Biochemist: We start with an antibody Fv designed against a phage protein.

Target: MSAPGRFGRLIQRLHERGQQRLSDAVGEFRGIGRPPIKGVPLQVDRNLTYEGPDGVFITDKVGISWLAKDVPTASRGDLFVIGSSRYLVEKLIANDGWLLTAATIEEEA

Starting design: VH: QVELVQSGAEVKKPGESLKISCKGSGYTFTKYNIGWVRQAPGKGLEWMGEIALRIDQIEYSPSFQGQVTISADKSISTAYLQWSSLKASDTAMYYCARRQNPVDPFDYWGQGTLVTVSS VL: DIALTQPASVSGSPGQSITISCTGTSSDGGGISYVSWYQQHPGKAPKLMIYEDSKRPSGVSNRFSGSKSGNTASLTISGLQAEDEADYYCSSDANSKYSVVFGGGTKLTVL

Folding the sequences together gives this model.
Amino acid sequence: MSAPGRFGRLIQRLHERGQQRLSDAVGEFRGIGRPPIKGVPLQVDRNLTYEGPDGVFITDKVGISWLAKDVPTASRGDLFVIGSSRYLVEKLIANDGWLLTAATIEEEA
Amino acid sequence: QVELVQSGAEVKKPGESLKISCKGSGYTFTKYNIGWVRQAPGKGLEWMGEIALRIDQIEYSPSFQGQVTISADKSISTAYLQWSSLKASDTAMYYCARRQNPVDPFDYWGQGTLVTVSS
Amino acid sequence: DIALTQPASVSGSPGQSITISCTGTSSDGGGISYVSWYQQHPGKAPKLMIYEDSKRPSGVSNRFSGSKSGNTASLTISGLQAEDEADYYCSSDANSKYSVVFGGGTKLTVL
Repeated sequence: MSAPGRFGRLIQRLHERGQQRLSDAVGEFRGIGRPPIKGVPLQVDRNLTYEGPDGVFITDKVGISWLAKDVPTASRGDLFVIGSSRYLVEKLIANDGWLLTAATIEEEA
Repeated sequence: QVELVQSGAEVKKPGESLKISCKGSGYTFTKYNIGWVRQAPGKGLEWMGEIALRIDQIEYSPSFQGQVTISADKSISTAYLQWSSLKASDTAMYYCARRQNPVDPFDYWGQGTLVTVSS
Repeated sequence: DIALTQPASVSGSPGQSITISCTGTSSDGGGISYVSWYQQHPGKAPKLMIYEDSKRPSGVSNRFSGSKSGNTASLTISGLQAEDEADYYCSSDANSKYSVVFGGGTKLTVL
């Protein structure tokens, strides 16, 4: 599935409208040392591809996208929880001031 | 049967070095953090620091930074806490405990290693 | 950074319910993260009793319940038994990466 181009267009339309819900799910954000933020609309992209620091494309991560108004930022070690699934943040890979995307590892149960 | 088994009790003199161990079994050792928790006699629990084995990262409590060294040997599923020069005030029970991520609780604890430092 | 404050001791008679409080203060005035509770019998390692404010791990008696309102977490033990006599610690993660804060502990005496 060609996720980055399709999600980029969806994210852009949501950003322009400000009212369209983009998310595939609703989850919880758990920032280290912060109260959990519940009810966060989340877009999950299992086809994430992005360029790593050595120029090699990384394809084994899960993309999590959300609106900055719901969660202002996320750092390595923070967690997104959707039902029983847990997504450990490795890094932010996109931030246009309205929509953020993190590369995450889905944790095994 | 998740288990954390620590090395045995130690009696030491001030100025001596010490390395204590915590061996994990019954789970994928490298997918969890190992934290070290100190309990002085009659006192509460103090987090000393932690090793995140998935990413080879070590963090220390400010109170213990430079006082101890945390390390691990992944090939034998063992974490370590060590002192280069013990003080009498290091007399305490030392626990290792695991957690998956910093936002998670410590779900399994080792039995503790009593360290006594006296003349 | 946060601090967690617990009473030094509480007591109760067999069959009663008791509550141990844990009040968090944050240096930035914000809220605290999820609270966990640990039971520690003398000479033994701590045991996780409650996590995410109110969830019980498998194998923990339903006599133990947790809640949080604002920055105050509570551990409630119903149907108090002699074996409940122990020290109880609350904990929460701090603002710094990996770090954990424990409360000072509460000694529960069963009379």

How does it sit?

Structural biologist: Every structure and outcome here is a computed prediction, with no laboratory measurement behind it. Numbering runs sequentially along each chain. The light chain meets the target's G31 to P36 loop and the adjoining R30. The heavy chain mostly covers strands, with salt bridges to target R86 and E108, while heavy V103 rests against target R30, I32 and L79. This design is our first reference.

Biochemist: What happens with heavy K31L and P102L?

Structural biologist: Heavy K31 pairs with target E108, and heavy P102 lies against target I32. The mutant ranks worse and has no reliable pose. Either the lost charge or the lost proline rigidity could be responsible.

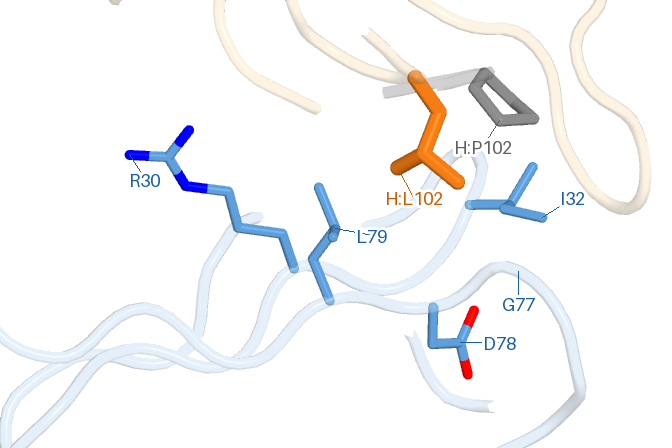
Heavy P102L near target R30, I32 and L79, with the old side chain gray, the new one orange and target residues blue. Throughout, dashed lines are the polar contacts of just the one model drawn; the discussion ignores those that don't recur across predictions.

Biochemist: And light D93N?

Structural biologist: This CDR-L3 aspartate hydrogen-bonds to the backbone of target G33. On this reference, the neutral amide is predicted to be very damaging. The binder's placement becomes uncertain, so contacts cannot explain why.

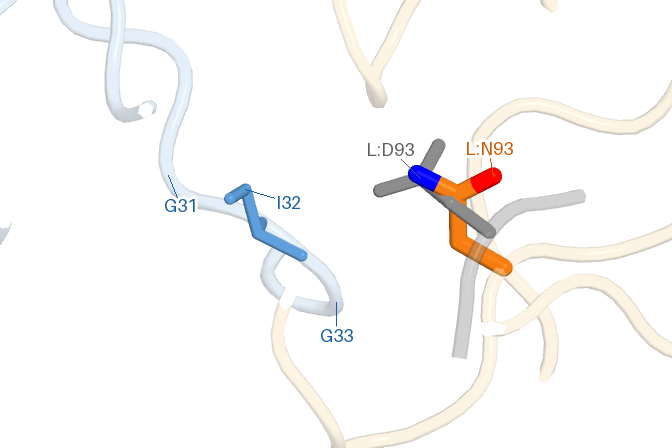
Light D93N beside target G31, I32 and G33.

Biochemist: What about heavy Q100E with light E52Y?

Structural biologist: Heavy Q100 touches target E107, and light E52 forms a salt bridge with target R30. The pair ranks far worse, without a dependable pose. Putting an acid beside a glutamate and taking one from an arginine could both cost something.

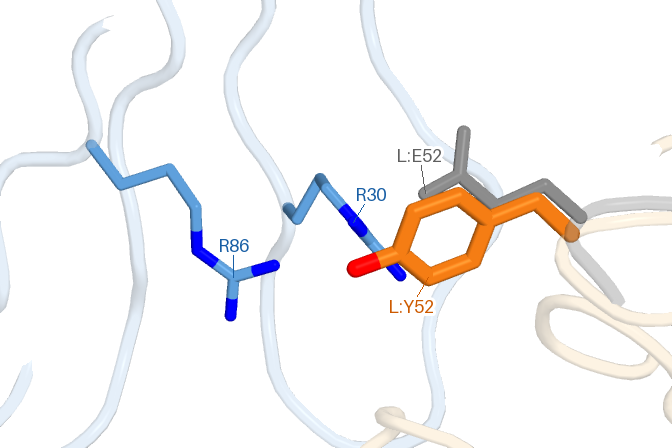
Light E52Y overlaid on the reference pose, near target R30 and R86.

Biochemist: How does heavy N101G fare?

Structural biologist: That asparagine, in CDR-H3, hydrogen-bonds to target E107. Glycine ranks far worse. No clear arrangement emerges, but removing the side chain presumably sacrifices the bond and loosens the loop.

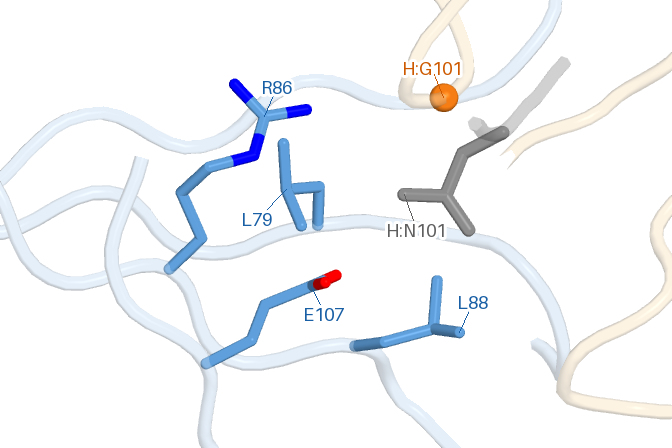
Heavy N101G among target L79, R86, L88 and E107.

Biochemist: Suppose heavy K31F accompanies heavy P102L?

Structural biologist: The original residues meet target E108 and I32, respectively. This combination is predicted to be severely damaging and leaves the pose unresolved. Phenylalanine, like leucine, cannot form the lysine's salt bridge, though the shared proline mutation prevents blaming heavy position 31 alone.

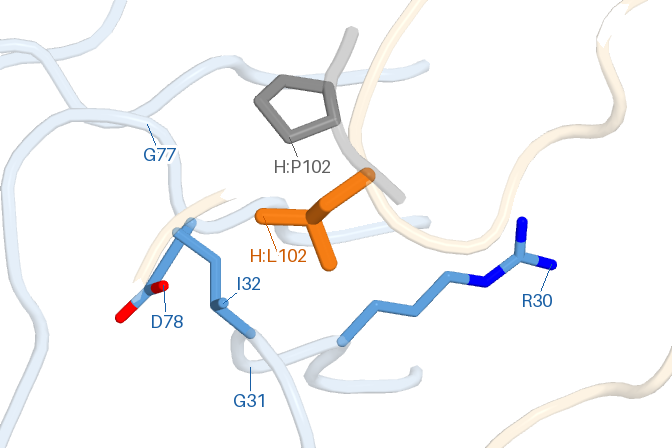
Heavy P102L near target R30, G31 and I32.

Biochemist: And light G29I with light K97Y?

Structural biologist: Light G29 has no consistent target contact, and light K97 only grazes target I32. The mutant ranks far worse, with no trustworthy placement. Perhaps CDR-L1 needs glycine's backbone freedom, or the added bulk fits poorly.

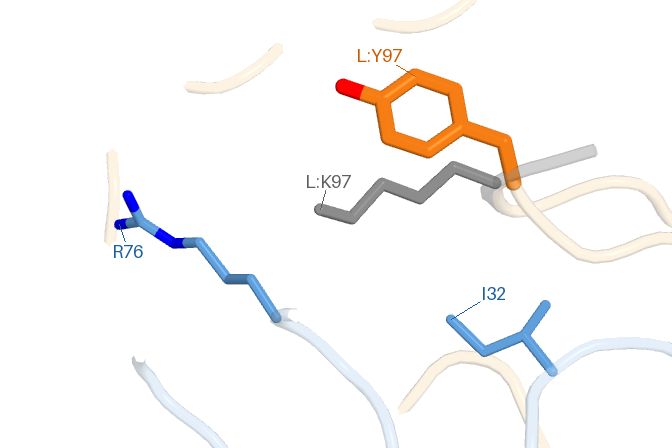
Light K97Y overlaid on the reference pose, near target I32 and R76.

Biochemist: What does heavy N101T do?

Structural biologist: It replaces the asparagine bonded to target E107 with another polar residue. The prediction is strongly damaging, and the pose is uncertain. Shorter, branched threonine probably cannot reproduce the amide's geometry.

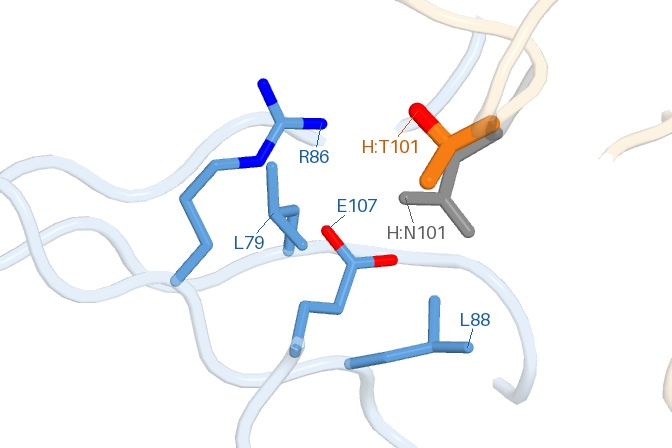
Heavy N101T overlaid on the reference pose, near target R86 and E107.

Biochemist: And heavy N101G together with heavy D104T?

Structural biologist: The asparagine bonds to target E107, while the aspartate pairs with target R86. This ranks far worse and yields no convincing pose. Both polar links are presumably gone, but glycine alone is already very damaging, so threonine's share is unknown.

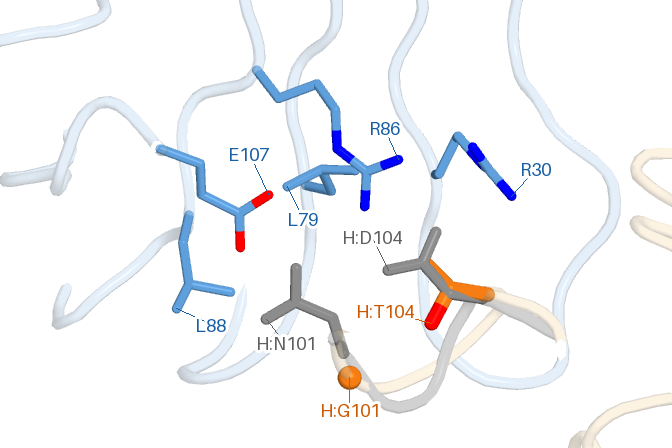
Heavy N101G and D104T overlaid on the reference pose, near target R30, R86 and E107.

Biochemist: What about heavy I55M?

Structural biologist: This CDR-H2 isoleucine leans on target R76. Methionine ranks better and becomes the reference. It keeps that contact, adds a backbone hydrogen bond to the same arginine and reaches target L88, while heavy R54 now touches target I105. A longer side chain without branching near the backbone may let the loop settle closer.

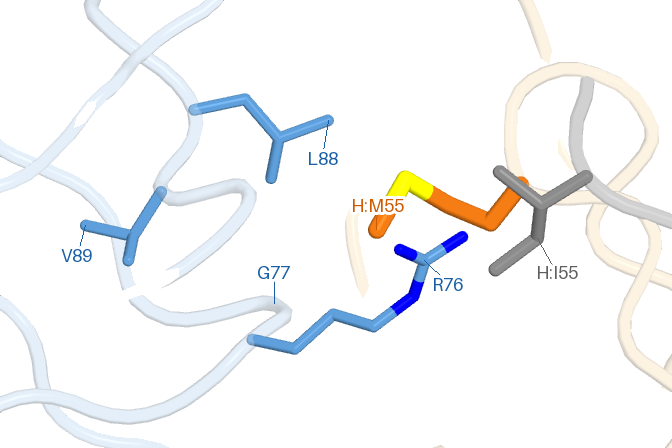
Heavy I55M beside target R76 and L88.

Biochemist: How about heavy N101R with heavy D104Y?

Structural biologist: These again replace the partners of target E107 and R86. The mutant ranks far worse than the new reference and cannot be placed reliably. Two large side chains may crowd the site, and tyrosine lacks the charge that suits target R86.

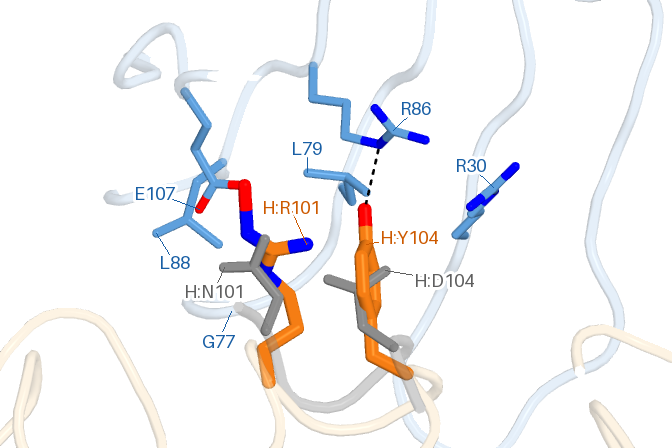
Heavy N101R and D104Y near target R30, R86 and E107.

Biochemist: And light E52T with light Y98L?

Structural biologist: Light E52 pairs with target R30, and light Y98 just brushes target I32. Together the mutations are predicted to be very damaging. Neither new residue keeps a steady target contact. The lost salt bridge is the likelier cause, although it is not isolated.

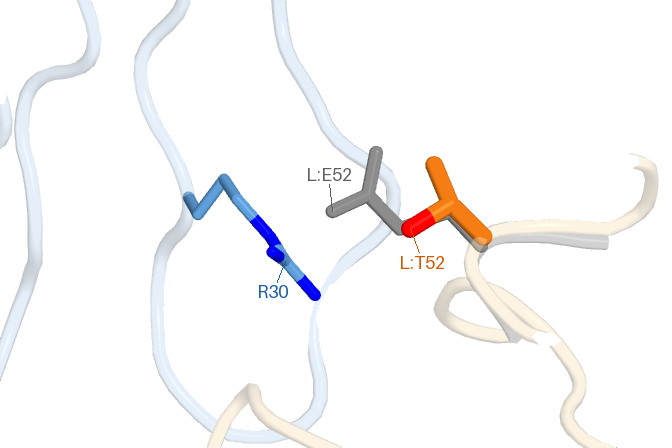
Light E52T beside target R30.

Biochemist: What does light D93N do on the reference carrying heavy M55?

Structural biologist: The aspartate still bonds to the backbone of target G33. Here the mutation is predicted to be advantageous, and it joins the reference. Asparagine keeps the bond and also nestles against that glycine. Light Y34 leaves target E28 and bonds to the backbone of target G31 and R34, while heavy R54 loses a salt bridge to target E107. A closer fit along the target loop may outweigh those losses. Since the same mutation ranks far worse on the starting design, its effect seems to depend on how the heavy chain sits.

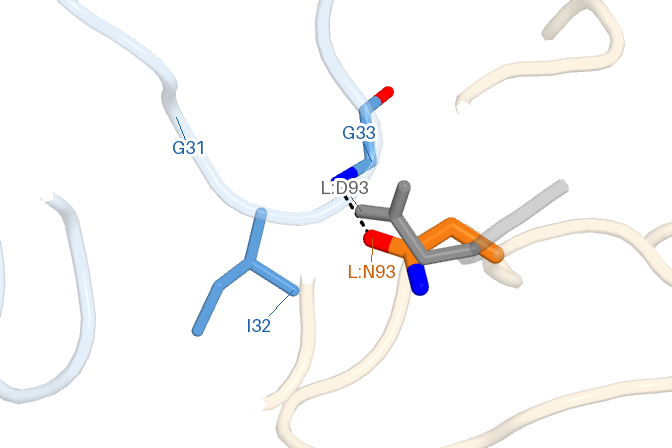
Light D93N beside target G31, I32 and G33.

Biochemist: And heavy R54H?

Structural biologist: The arginine lies against target I105. Histidine ranks worse. It touches target L88 instead, and heavy M55 loses contact with target E90, suggesting that the shorter side chain shifts CDR-H2 unfavorably.

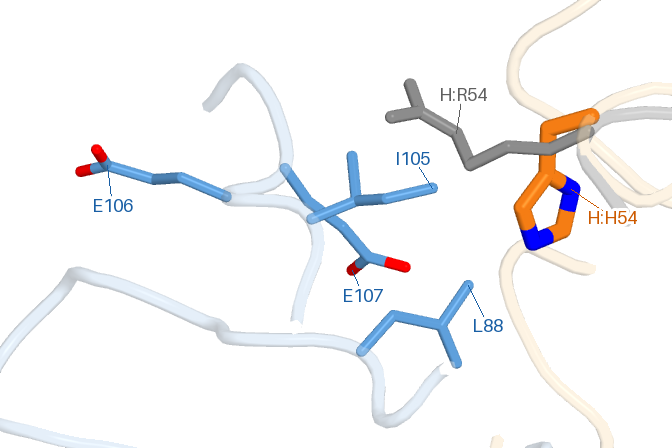
Heavy R54H near target L88, I105 and E107.

Biochemist: What about heavy M55L with light Y98F?

Structural biologist: Heavy M55 contacts target R76, L88 and E90, while light Y98 hardly reaches target I32. This mutant ranks better, so both mutations enter the reference. Leucine preserves methionine's contacts, including the backbone bond, phenylalanine packs against target I32, and heavy R54 regains its salt bridge to target E107. Better hydrophobic fit is plausible, but neither mutation can take sole credit.

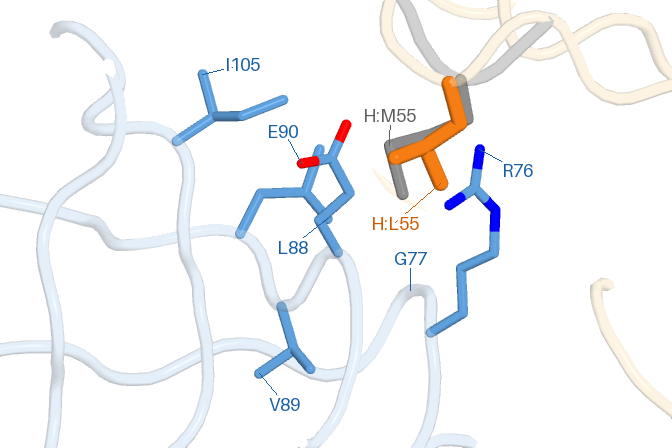
Heavy M55L among target R76, L88 and E90.

Biochemist: And heavy R54H with light Y34D?

Structural biologist: Heavy R54 now spans target L88, I105 and E107. Light Y34 touches target R30 and P36 and bonds to the backbone of target G31 and R34. Replacing both is predicted to be severely damaging, with no reliable pose. The shorter residues probably cannot cover either patch.

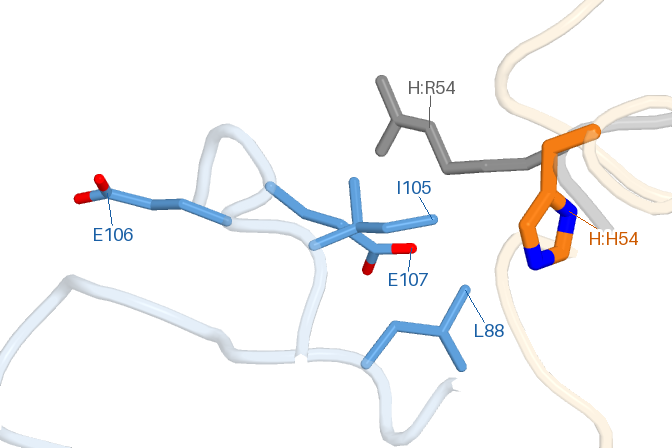
Heavy R54H overlaid on the reference pose, near target L88, I105 and E107.

Biochemist: How does heavy D104E fare?

Structural biologist: The aspartate forms a salt bridge with target R86. Glutamate ranks far worse. It pairs with both target R30 and R86, and heavy N101 gains contact with target L79. However, heavy R54 loses its bridge to target E107, and light N93 lets go of target G33. The extra methylene may displace the binder enough to outweigh the local gain.

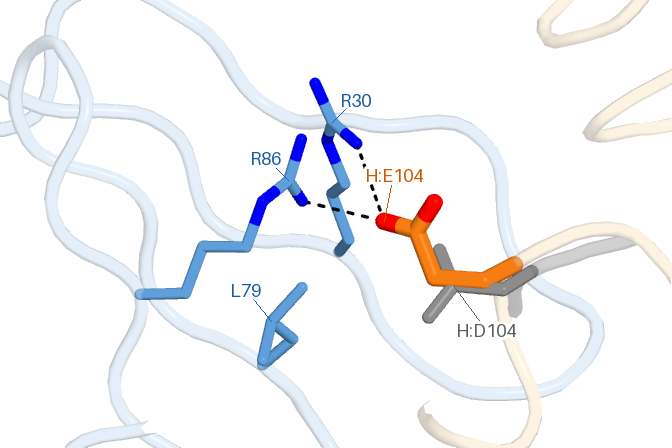
Heavy D104E near target R30, L79 and R86.

Biochemist: And heavy N101D?

Structural biologist: The asparagine still hydrogen-bonds to target E107. Aspartate ranks worse. It pairs with target R86 and touches target L88, and heavy Q100 also packs against that arginine. Meanwhile, the bridge from heavy K31 to target E108 and the contacts of light N93 with target G33 disappear. Swapping a hydrogen-bond donor for a negative charge likely redirects the loop.

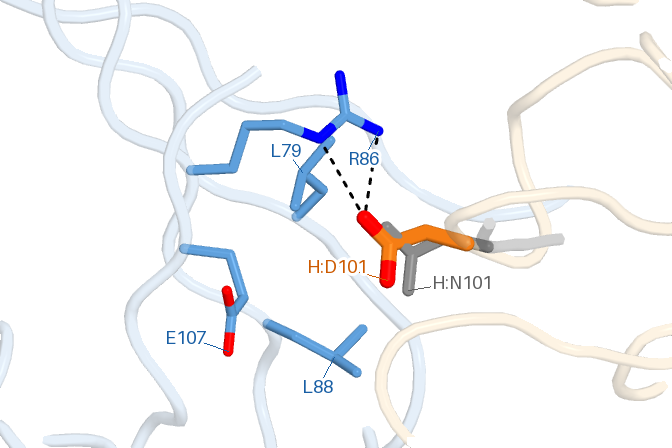
Heavy N101D among target R86, L88 and E107.

Biochemist: Which design ranks best overall?

Structural biologist: The one carrying heavy I55L, light D93N and light Y98F relative to the start. It ranks far better than the starting design, though its predicted interface is only moderately confident.

Its sequence: VH: QVELVQSGAEVKKPGESLKISCKGSGYTFTKYNIGWVRQAPGKGLEWMGEIALRLDQIEYSPSFQGQVTISADKSISTAYLQWSSLKASDTAMYYCARRQNPVDPFDYWGQGTLVTVSS VL: DIALTQPASVSGSPGQSITISCTGTSSDGGGISYVSWYQQHPGKAPKLMIYEDSKRPSGVSNRFSGSKSGNTASLTISGLQAEDEADYYCSSNANSKFSVVFGGGTKLTVL

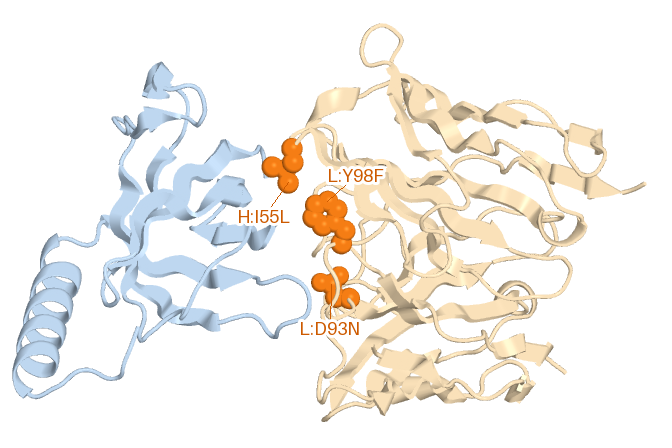
The whole final complex, with the target pale blue, the binder pale orange and side chains that differ from the start as orange spheres.

Biochemist: So what does this target want from a binder?

Structural biologist: The predictions favor polar partners of matching charge and length: aspartate at heavy 104 for target R86, and asparagine at heavy 101 and arginine at heavy 54 for target E107. They also support light E52 facing target R30 and heavy K31 facing target E108, though that evidence comes from paired mutations.

Around these, they favor leucine or methionine at heavy 55 against target R76 and L88, with nonpolar heavy P102, heavy V103 and light F98 around target I32. Light Y34 and N93 supply hydrogen bonds to the target loop's backbone, although the asparagine is favored only once heavy I55 is replaced.

They disfavor shrinking, enlarging or charging heavy N101, and removing partners of the target's charged residues. Even lengthening heavy D104 by one carbon is best avoided, since its extra salt bridge comes with lost contacts on both chains.